Interviewer: What chemical problem does this site pose?

Designer: The target, a helicase-associated domain-containing protein from Streptomyces, presents helices and loops where nonpolar side chains lie among charged ones and exposed backbone. A binder has to cover the greasy parts while leaving the polar groups with partners or water. Every structure and effect on binding discussed here is a computed prediction, not a measurement.

Interviewer: The target sequence is: MTTPLGIEPAAEDEKPKPRRSQADKWAMNYQAAKQYYEREGHLRVPRKHIETIVVDRRGGDGGNDEDQDVQELKLGAWIGNQRSRAATLSPERIEQLSAIGMRWT

The starting binder, a nanobody of 119 residues, is: QLQLVESGGGLVQPGGSLRLSCEASGFTFDYTTAYWYRQAPGKQRELVAFITYTGDAGYADSVKGRFTISRDNAKNTVYLQMNSLRPEDTAIYYCAKLLRENGRWDMYWGKGTPVTVSS

Modelled complex:
Amino acid sequence: MTTPLGIEPAAEDEKPKPRRSQADKWAMNYQAAKQYYEREGHLRVPRKHIETIVVDRRGGDGGNDEDQDVQELKLGAWIGNQRSRAATLSPERIEQLSAIGMRWT
Amino acid sequence: QLQLVESGGGLVQPGGSLRLSCEASGFTFDYTTAYWYRQAPGKQRELVAFITYTGDAGYADSVKGRFTISRDNAKNTVYLQMNSLRPEDTAIYYCAKLLRENGRWDMYWGKGTPVTVSS
Repeated sequence: MTTPLGIEPAAEDEKPKPRRSQADKWAMNYQAAKQYYEREGHLRVPRKHIETIVVDRRGGDGGNDEDQDVQELKLGAWIGNQRSRAATLSPERIEQLSAIGMRWT
Repeated sequence: QLQLVESGGGLVQPGGSLRLSCEASGFTFDYTTAYWYRQAPGKQRELVAFITYTGDAGYADSVKGRFTISRDNAKNTVYLQMNSLRPEDTAIYYCAKLLRENGRWDMYWGKGTPVTVSS
């Protein structure tokens, strides 16, 4: 029985919970972290810091510049959580954060 | 092409120490992160520690303060110093590296070195 692409674990309240929802949350926080890094030159984010990002909406009939979505992300908390749970991260995600100035110690 | 060879495992009493080594050969990959994983009987393989090429390191909660990962890039070698060993540290320990080849990330694994912590 082959595995990878056909399997989708489902949440109790949403049977077709695709991995895309989890990937979207990672992608937004990673975007926020990268934005912070590119602005500040480091990723020593204060614990209570909130970073605002603009996320392109994917819906919409016409799409226009006013369809952008603004997200406020608790980046300081998120960075701390990734550091404290570093061993639960995939190697790819460890590489992604390391490349943008993440300090693990 | 890339070969990873772990060594330094063995039998040790609780509270004891071991130092594991992982020697790489074939390719140089000085710009990648090195990983130590372990797998106990009947359990899934778990990440123990990793070290970036600049020496920054991360650890699983279960080993923080007891294990130290380090690297010697000139020798293409990564170490895991394991202190204050406990029976739950008993496992086969694997060295691993993540490489990017042909646009894909691939994980390369060593053969493993067994560690037994027992009275």

Numbering runs sequentially along each chain, without an antibody scheme. Each mutant is compared with the template, the best design so far. Binder Leu98, in CDR3, rests against target Pro91 and Glu95. In which direction does L98W push binding?

Designer: Nowhere; predicted binding stays put. Trp98 keeps both contacts and also reaches target Glu92, but the added surface apparently buys little. Leucine stays.

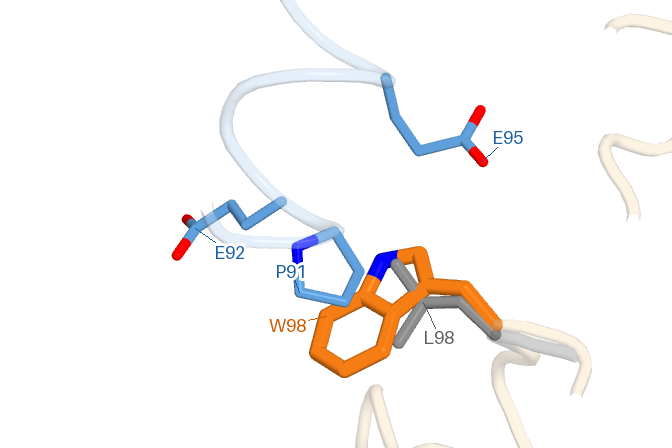
L98W is shown with the old side chain in gray, the new one in orange and target Pro91, Glu92 and Glu95 in blue. Dashes in these pictures mark polar contacts in a single prediction; some don't hold up in repeat predictions, and the text doesn't count them.

Interviewer: Binder Tyr35, in CDR1, lies against target Pro91 and hydrogen-bonds to its backbone. How does Y35M change binding?

Designer: It leaves predicted binding as is. Met35 still touches Pro91 without the hydrogen bond, and binder Trp105 picks up target Glu95. Nonpolar contact may matter more here than that bond. The template is unchanged.

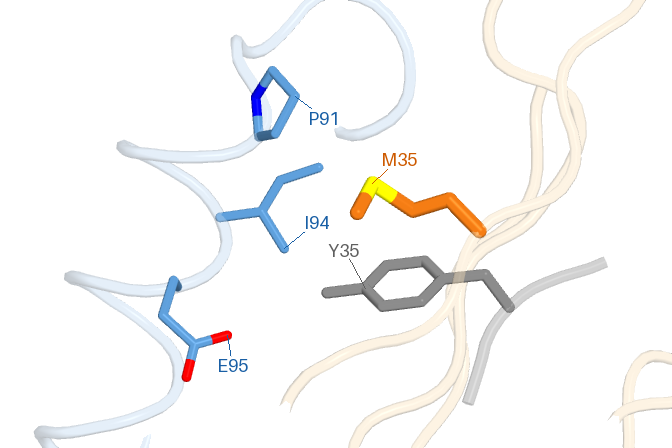
Y35M is shown beside target Pro91, Ile94 and Glu95.

Interviewer: Y35F/G58T replaces the same tyrosine along with CDR2's Gly58, which grazes target Trp104. Is this mutant worse than the template?

Designer: Yes, it is predicted to be far worse. Phe35 contacts target Pro91 and Ile94, Thr58 meets target Ala86, and binder Trp105 gains target Glu95. Those contacts don't explain the drop, and this pair alone cannot tell us which replacement causes it.

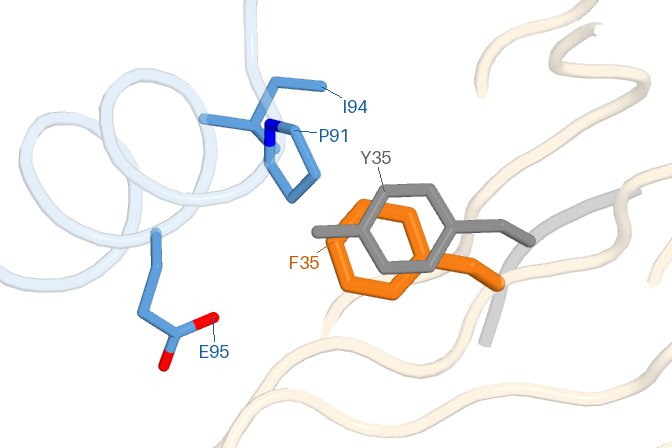
Y35F is shown with target Pro91, Ile94 and Glu95.

Interviewer: G58R/L98Q changes that glycine and the leucine lying on target Pro91 and Glu95. Does it gain or lose affinity?

Designer: It loses a great deal of predicted affinity, and no reliable bound arrangement emerges. Arginine may not fit where glycine sat, or glutamine may be too polar for the leucine's place; the two effects aren't separated.

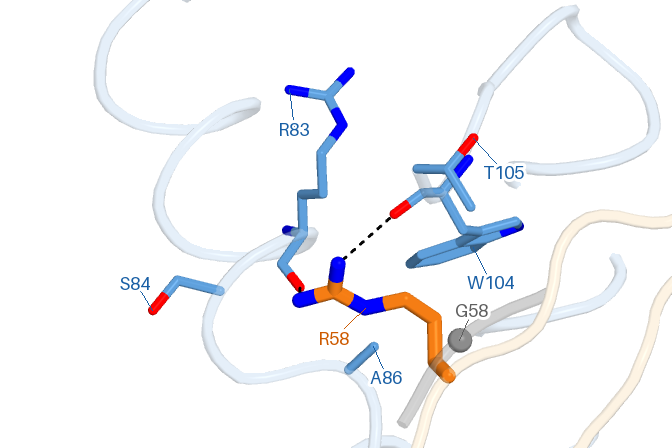
G58R is shown near target Arg83, Ser84, Ala86, Trp104 and Thr105.

Interviewer: Binder Trp105, in CDR3, leans on target Glu92. Does W105Y tend to improve or spoil binding?

Designer: It seems to do neither in the prediction. Tyr105 still meets Glu92, suggesting that either aromatic ring serves, although binder Thr33 loses a hydrogen bond to target Glu95. The template keeps tryptophan.

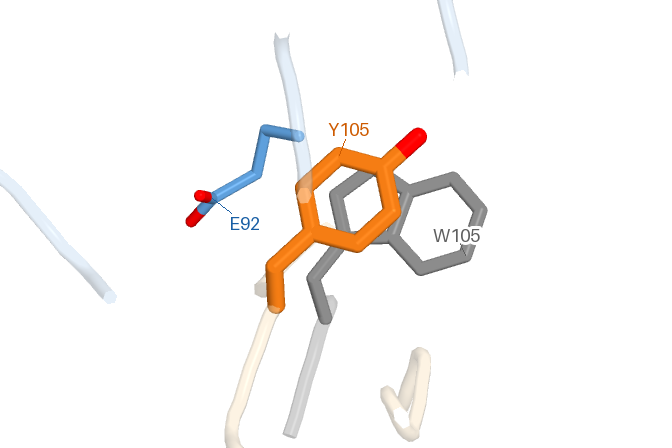
W105Y is shown next to target Glu92.

Interviewer: Binder Phe50, in CDR2, sits against target Ala86, Ile94 and Trp104. Which way do you expect F50I to shift affinity?

Designer: Downward; predicted affinity drops sharply, and the binder has no convincing placement. Isoleucine is also nonpolar, so greasiness alone appears insufficient. Spanning those three target residues may take a broad, flat ring.

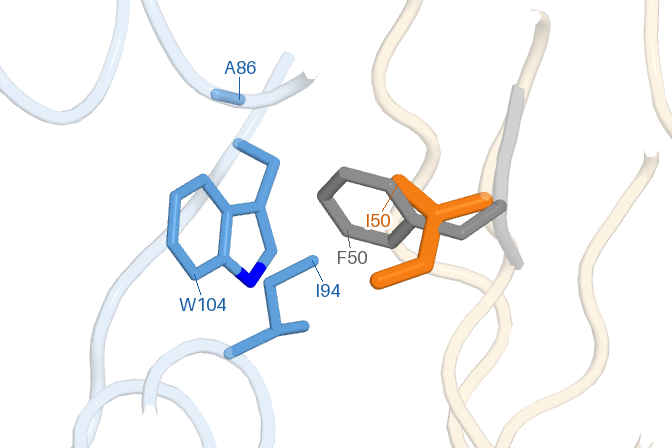
F50I is laid onto the earlier design's pose, with target Ala86, Ile94 and Trp104.

Interviewer: Binder Tyr53 in CDR2 and Arg100 in CDR3 make no consistent contact with the target. In which direction does Y53W/R100H push binding?

Designer: Upward, by the prediction, and this mutant becomes the template. Neither new residue settles against the target. Binder Tyr35 gains contact with target Ile94, while binder Thr33 loses a hydrogen bond to target Glu95. The benefit may be indirect, and neither replacement can be credited alone.

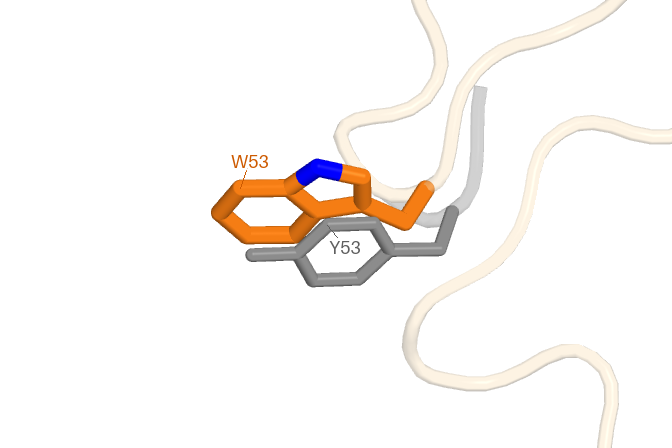
Y53W is shown with no target residue close enough to be drawn.

Interviewer: F50N/Y59F alters the phenylalanine on target Ala86, Ile94 and Trp104, plus CDR2's Tyr59, which brushes target Ala87. How does binding change?

Designer: Predicted binding erodes badly. The binder docks differently, with Asn50 hydrogen-bonding to the backbone of target Lys48 and touching the target's own Ile50, while Phe59 skims Lys48. Losing the ring at binder position 50 plausibly undoes the original fit, though Y59F may contribute.

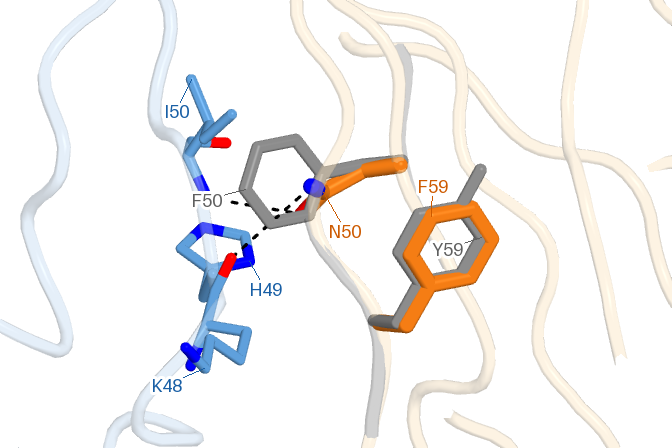
F50N/Y59F is shown with the old binder laid onto the new pose, near target Lys48, His49 and Ile50.

Interviewer: In this template, binder Tyr35 touches target Pro91 and Ile94 and hydrogen-bonds to Glu95 and the Pro91 backbone. Is Y35T worse?

Designer: Yes, its computed binding is far worse. Thr35 makes no lasting contact, probably because it is too short to reach where tyrosine and methionine do. Binder Thr33 regains its hydrogen bond to target Glu95, and binder Trp105 also touches that glutamate, without making up the loss.

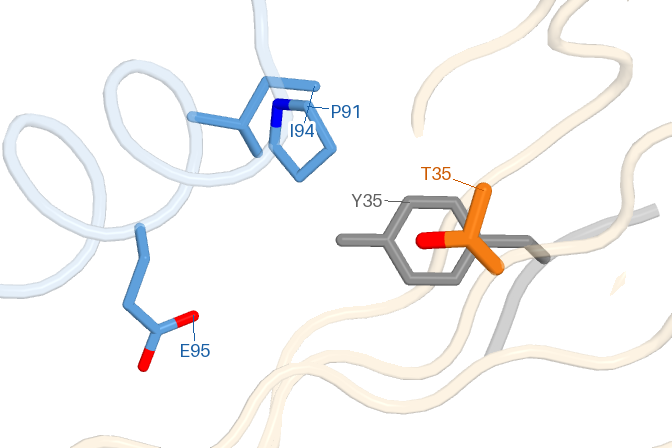
Y35T is shown facing target Pro91, Ile94 and Glu95.

Interviewer: Binder Asp56, in CDR2, lies along target Arg103, Trp104 and Thr105, hydrogen-bonding to the backbone of the latter two and to the threonine's side chain. Does D56W gain or lose affinity?

Designer: It is predicted to lose heavily. Trp56 still touches Arg103 and Trp104, but the hydrogen bonds vanish. This target loop seems to suit a small hydrogen-bond acceptor, a role that an indole cannot fill.

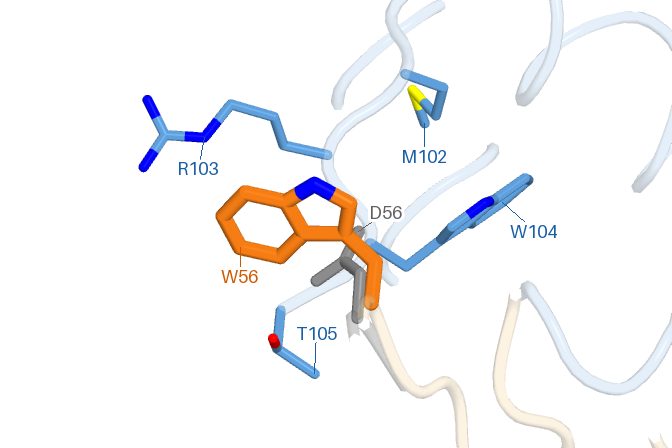
D56W is shown along target Met102, Arg103, Trp104 and Thr105.

Interviewer: Y35F, now alone, removes the hydroxyl that bonds to target Pro91 and Glu95. Does it improve or spoil binding?

Designer: Neither, as modelled, so tyrosine stays. Phe35 holds on to target Pro91 and Ile94, while target Glu95 gains a hydrogen bond from binder Thr33 and contact with binder Trp105. The hydroxyl looks dispensable. That points to G58T as the likely trouble in the earlier pair, although the template was different then.

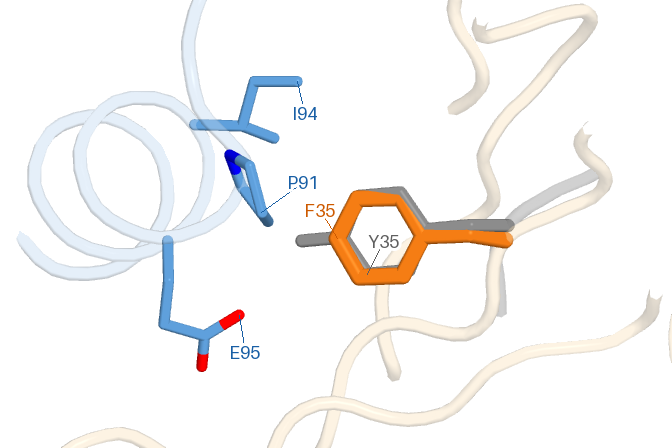
Y35F is shown against target Pro91, Ile94 and Glu95.

Interviewer: Binder Thr33, in CDR1, only grazes target Glu95 in the template. Which way does T33I shift affinity?

Designer: Upward; affinity is predicted to rise, and this mutant becomes the template. Ile33 settles against Glu95. Glutamate has a nonpolar stem beneath its charge, and isoleucine may cover it better while keeping threonine's branched shape.

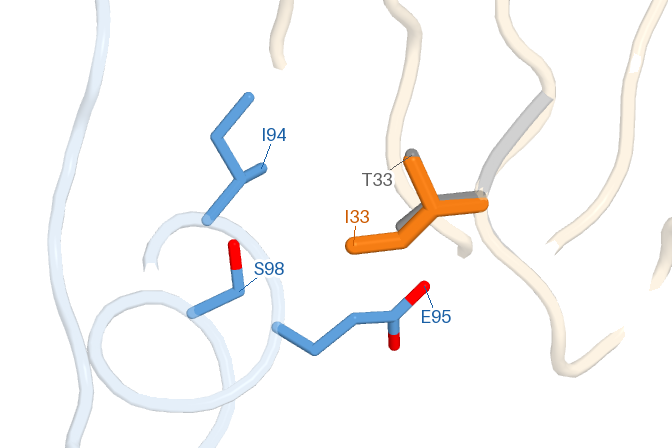
T33I is shown with target Ile94, Glu95 and Ser98.

Interviewer: Binder Ile33 now rests on target Glu95, and binder Trp53 on target Ser98. In which direction does I33K/W53R push binding?

Designer: Steeply downward in the prediction, with no dependable docking. Positive charges near a glutamate might look attractive, but these flexible side chains may sacrifice the close fit of the old ones. Either replacement could be responsible.

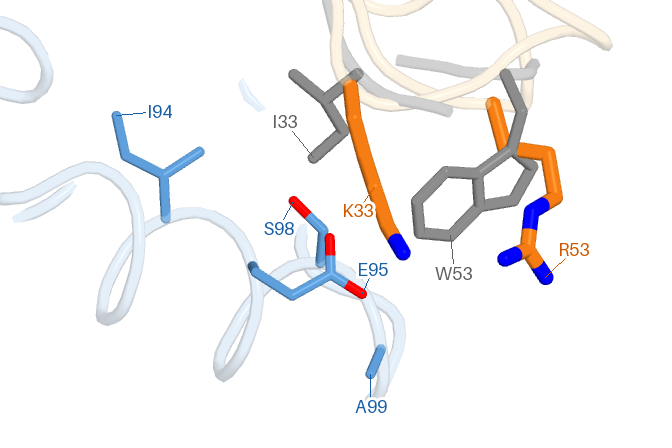
I33K/W53R is shown near target Ile94, Glu95, Ser98 and Ala99.

Interviewer: And how does I33R alone, replacing that isoleucine on target Glu95, change binding?

Designer: It severely erodes predicted binding. The complex is too uncertain to show any salt bridge. Arginine may be too long for the space, or too costly to strip of water there.

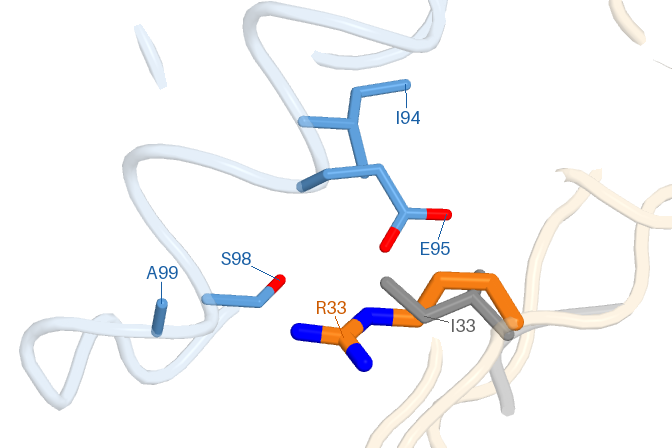
I33R is laid onto the earlier design's pose, with target Ile94, Glu95, Ser98 and Ala99.

Interviewer: I33M/T52Y changes the same isoleucine and CDR2's Thr52, which lightly touches target Ser98 and Trp104. Is it worse than the template?

Designer: Yes, it is predicted to be much worse. Met33 contacts target Ile94 and Glu95, and Tyr52 meets target Ser98, but binder Tyr35 loses Ile94 and binder Trp53 loses Ser98. The newcomers may displace their neighbours, though the blame can't be divided.

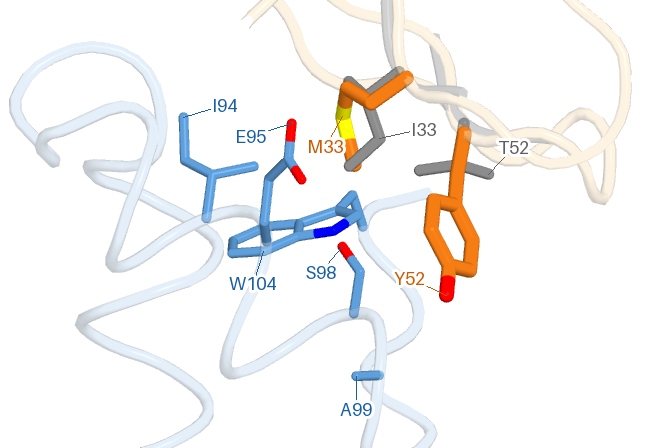
I33M/T52Y is shown with target Ile94, Glu95, Ser98, Ala99 and Trp104.

Interviewer: F50Y adds a hydroxyl to the ring on target Ala86, Ile94 and Trp104. Does the mutant gain or lose affinity?

Designer: It loses a lot of computed affinity, and its position on the target becomes uncertain. The likely reading is a snug, nonpolar spot with neither room nor a partner for the hydroxyl.

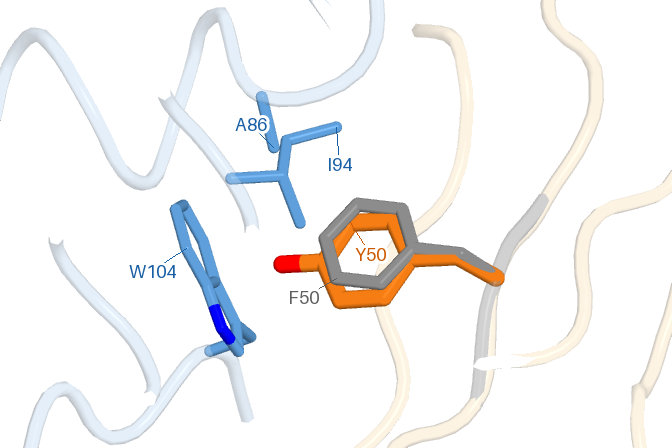
F50Y is laid onto the earlier design's pose, beside target Ala86, Ile94 and Trp104.

Interviewer: I33H puts an imidazole where isoleucine meets target Glu95. Does it tend to improve or spoil binding?

Designer: It tends to spoil predicted binding, though less drastically than arginine. His33 still touches Glu95, but binder Tyr35 comes away from target Ile94, and binder Trp53 from target Ser98. A flat, polar ring may seat the surrounding residues less well.

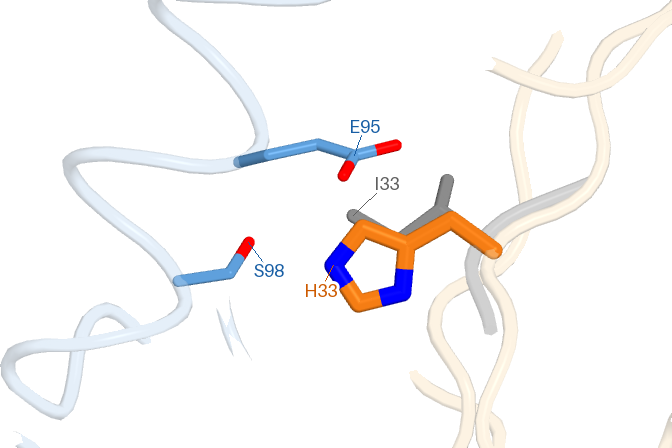
I33H is shown with the old binder laid onto the new pose, near target Glu95 and Ser98.

Interviewer: F50Q swaps the ring on target Ala86, Ile94 and Trp104 for an amide. Which way does affinity shift?

Designer: Downward; expected affinity falls a long way, and no trustworthy complex forms. Glutamine presumably offers neither the shape nor the nonpolar face that this patch favors.

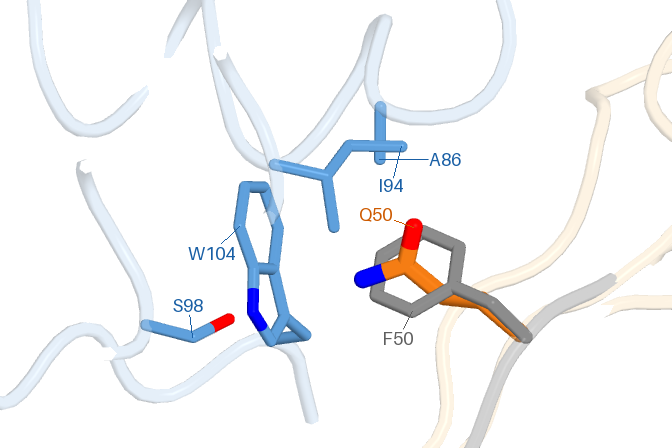
F50Q is laid onto the earlier design's pose, with target Ala86, Ile94, Ser98 and Trp104.

Interviewer: Which design comes out best overall?

Designer: The one carrying T33I/Y53W/R100H. It is predicted to bind better than the starting design, with a confidently modelled interface. Its sequence is: QLQLVESGGGLVQPGGSLRLSCEASGFTFDYTIAYWYRQAPGKQRELVAFITWTGDAGYADSVKGRFTISRDNAKNTVYLQMNSLRPEDTAIYYCAKLLHENGRWDMYWGKGTPVTVSS

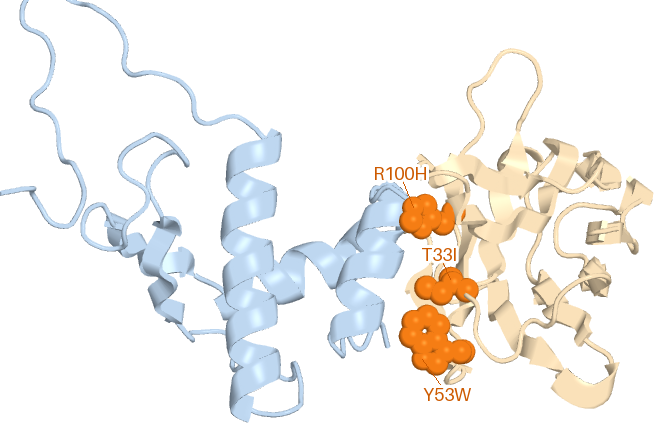
The whole final complex is shown with the target in pale blue, the binder in pale orange and the side chains changed by T33I/Y53W/R100H as orange spheres.

Interviewer: So what does this target want from a binder?

Designer: The predictions favor phenylalanine at binder position 50, against target Ala86, Ile94 and Trp104, and aspartate at 56, hydrogen-bonding to the target loop at Trp104 and Thr105. Binder position 35 needs enough reach to cover target Pro91, which tyrosine, phenylalanine and methionine all provide. At 33, compact, nonpolar isoleucine does best, even though it faces target Glu95.

Binder Trp53 and His100 are favored as a pair, with the tryptophan ending up on target Ser98. The CDR3 contacts around target Pro91, Glu92 and Glu95 allow some choice: leucine or tryptophan at binder position 98, and tryptophan or tyrosine at 105. Binder Leu47, Lys64 and Met107 also touch the target, but no mutant probes their importance.

The predictions argue against replacing binder Phe50, even with tyrosine, shortening position 35 to threonine, trading Asp56 for a bulky ring, or putting arginine or histidine at 33. Glycine looks safest at 58, though that evidence comes only from paired replacements.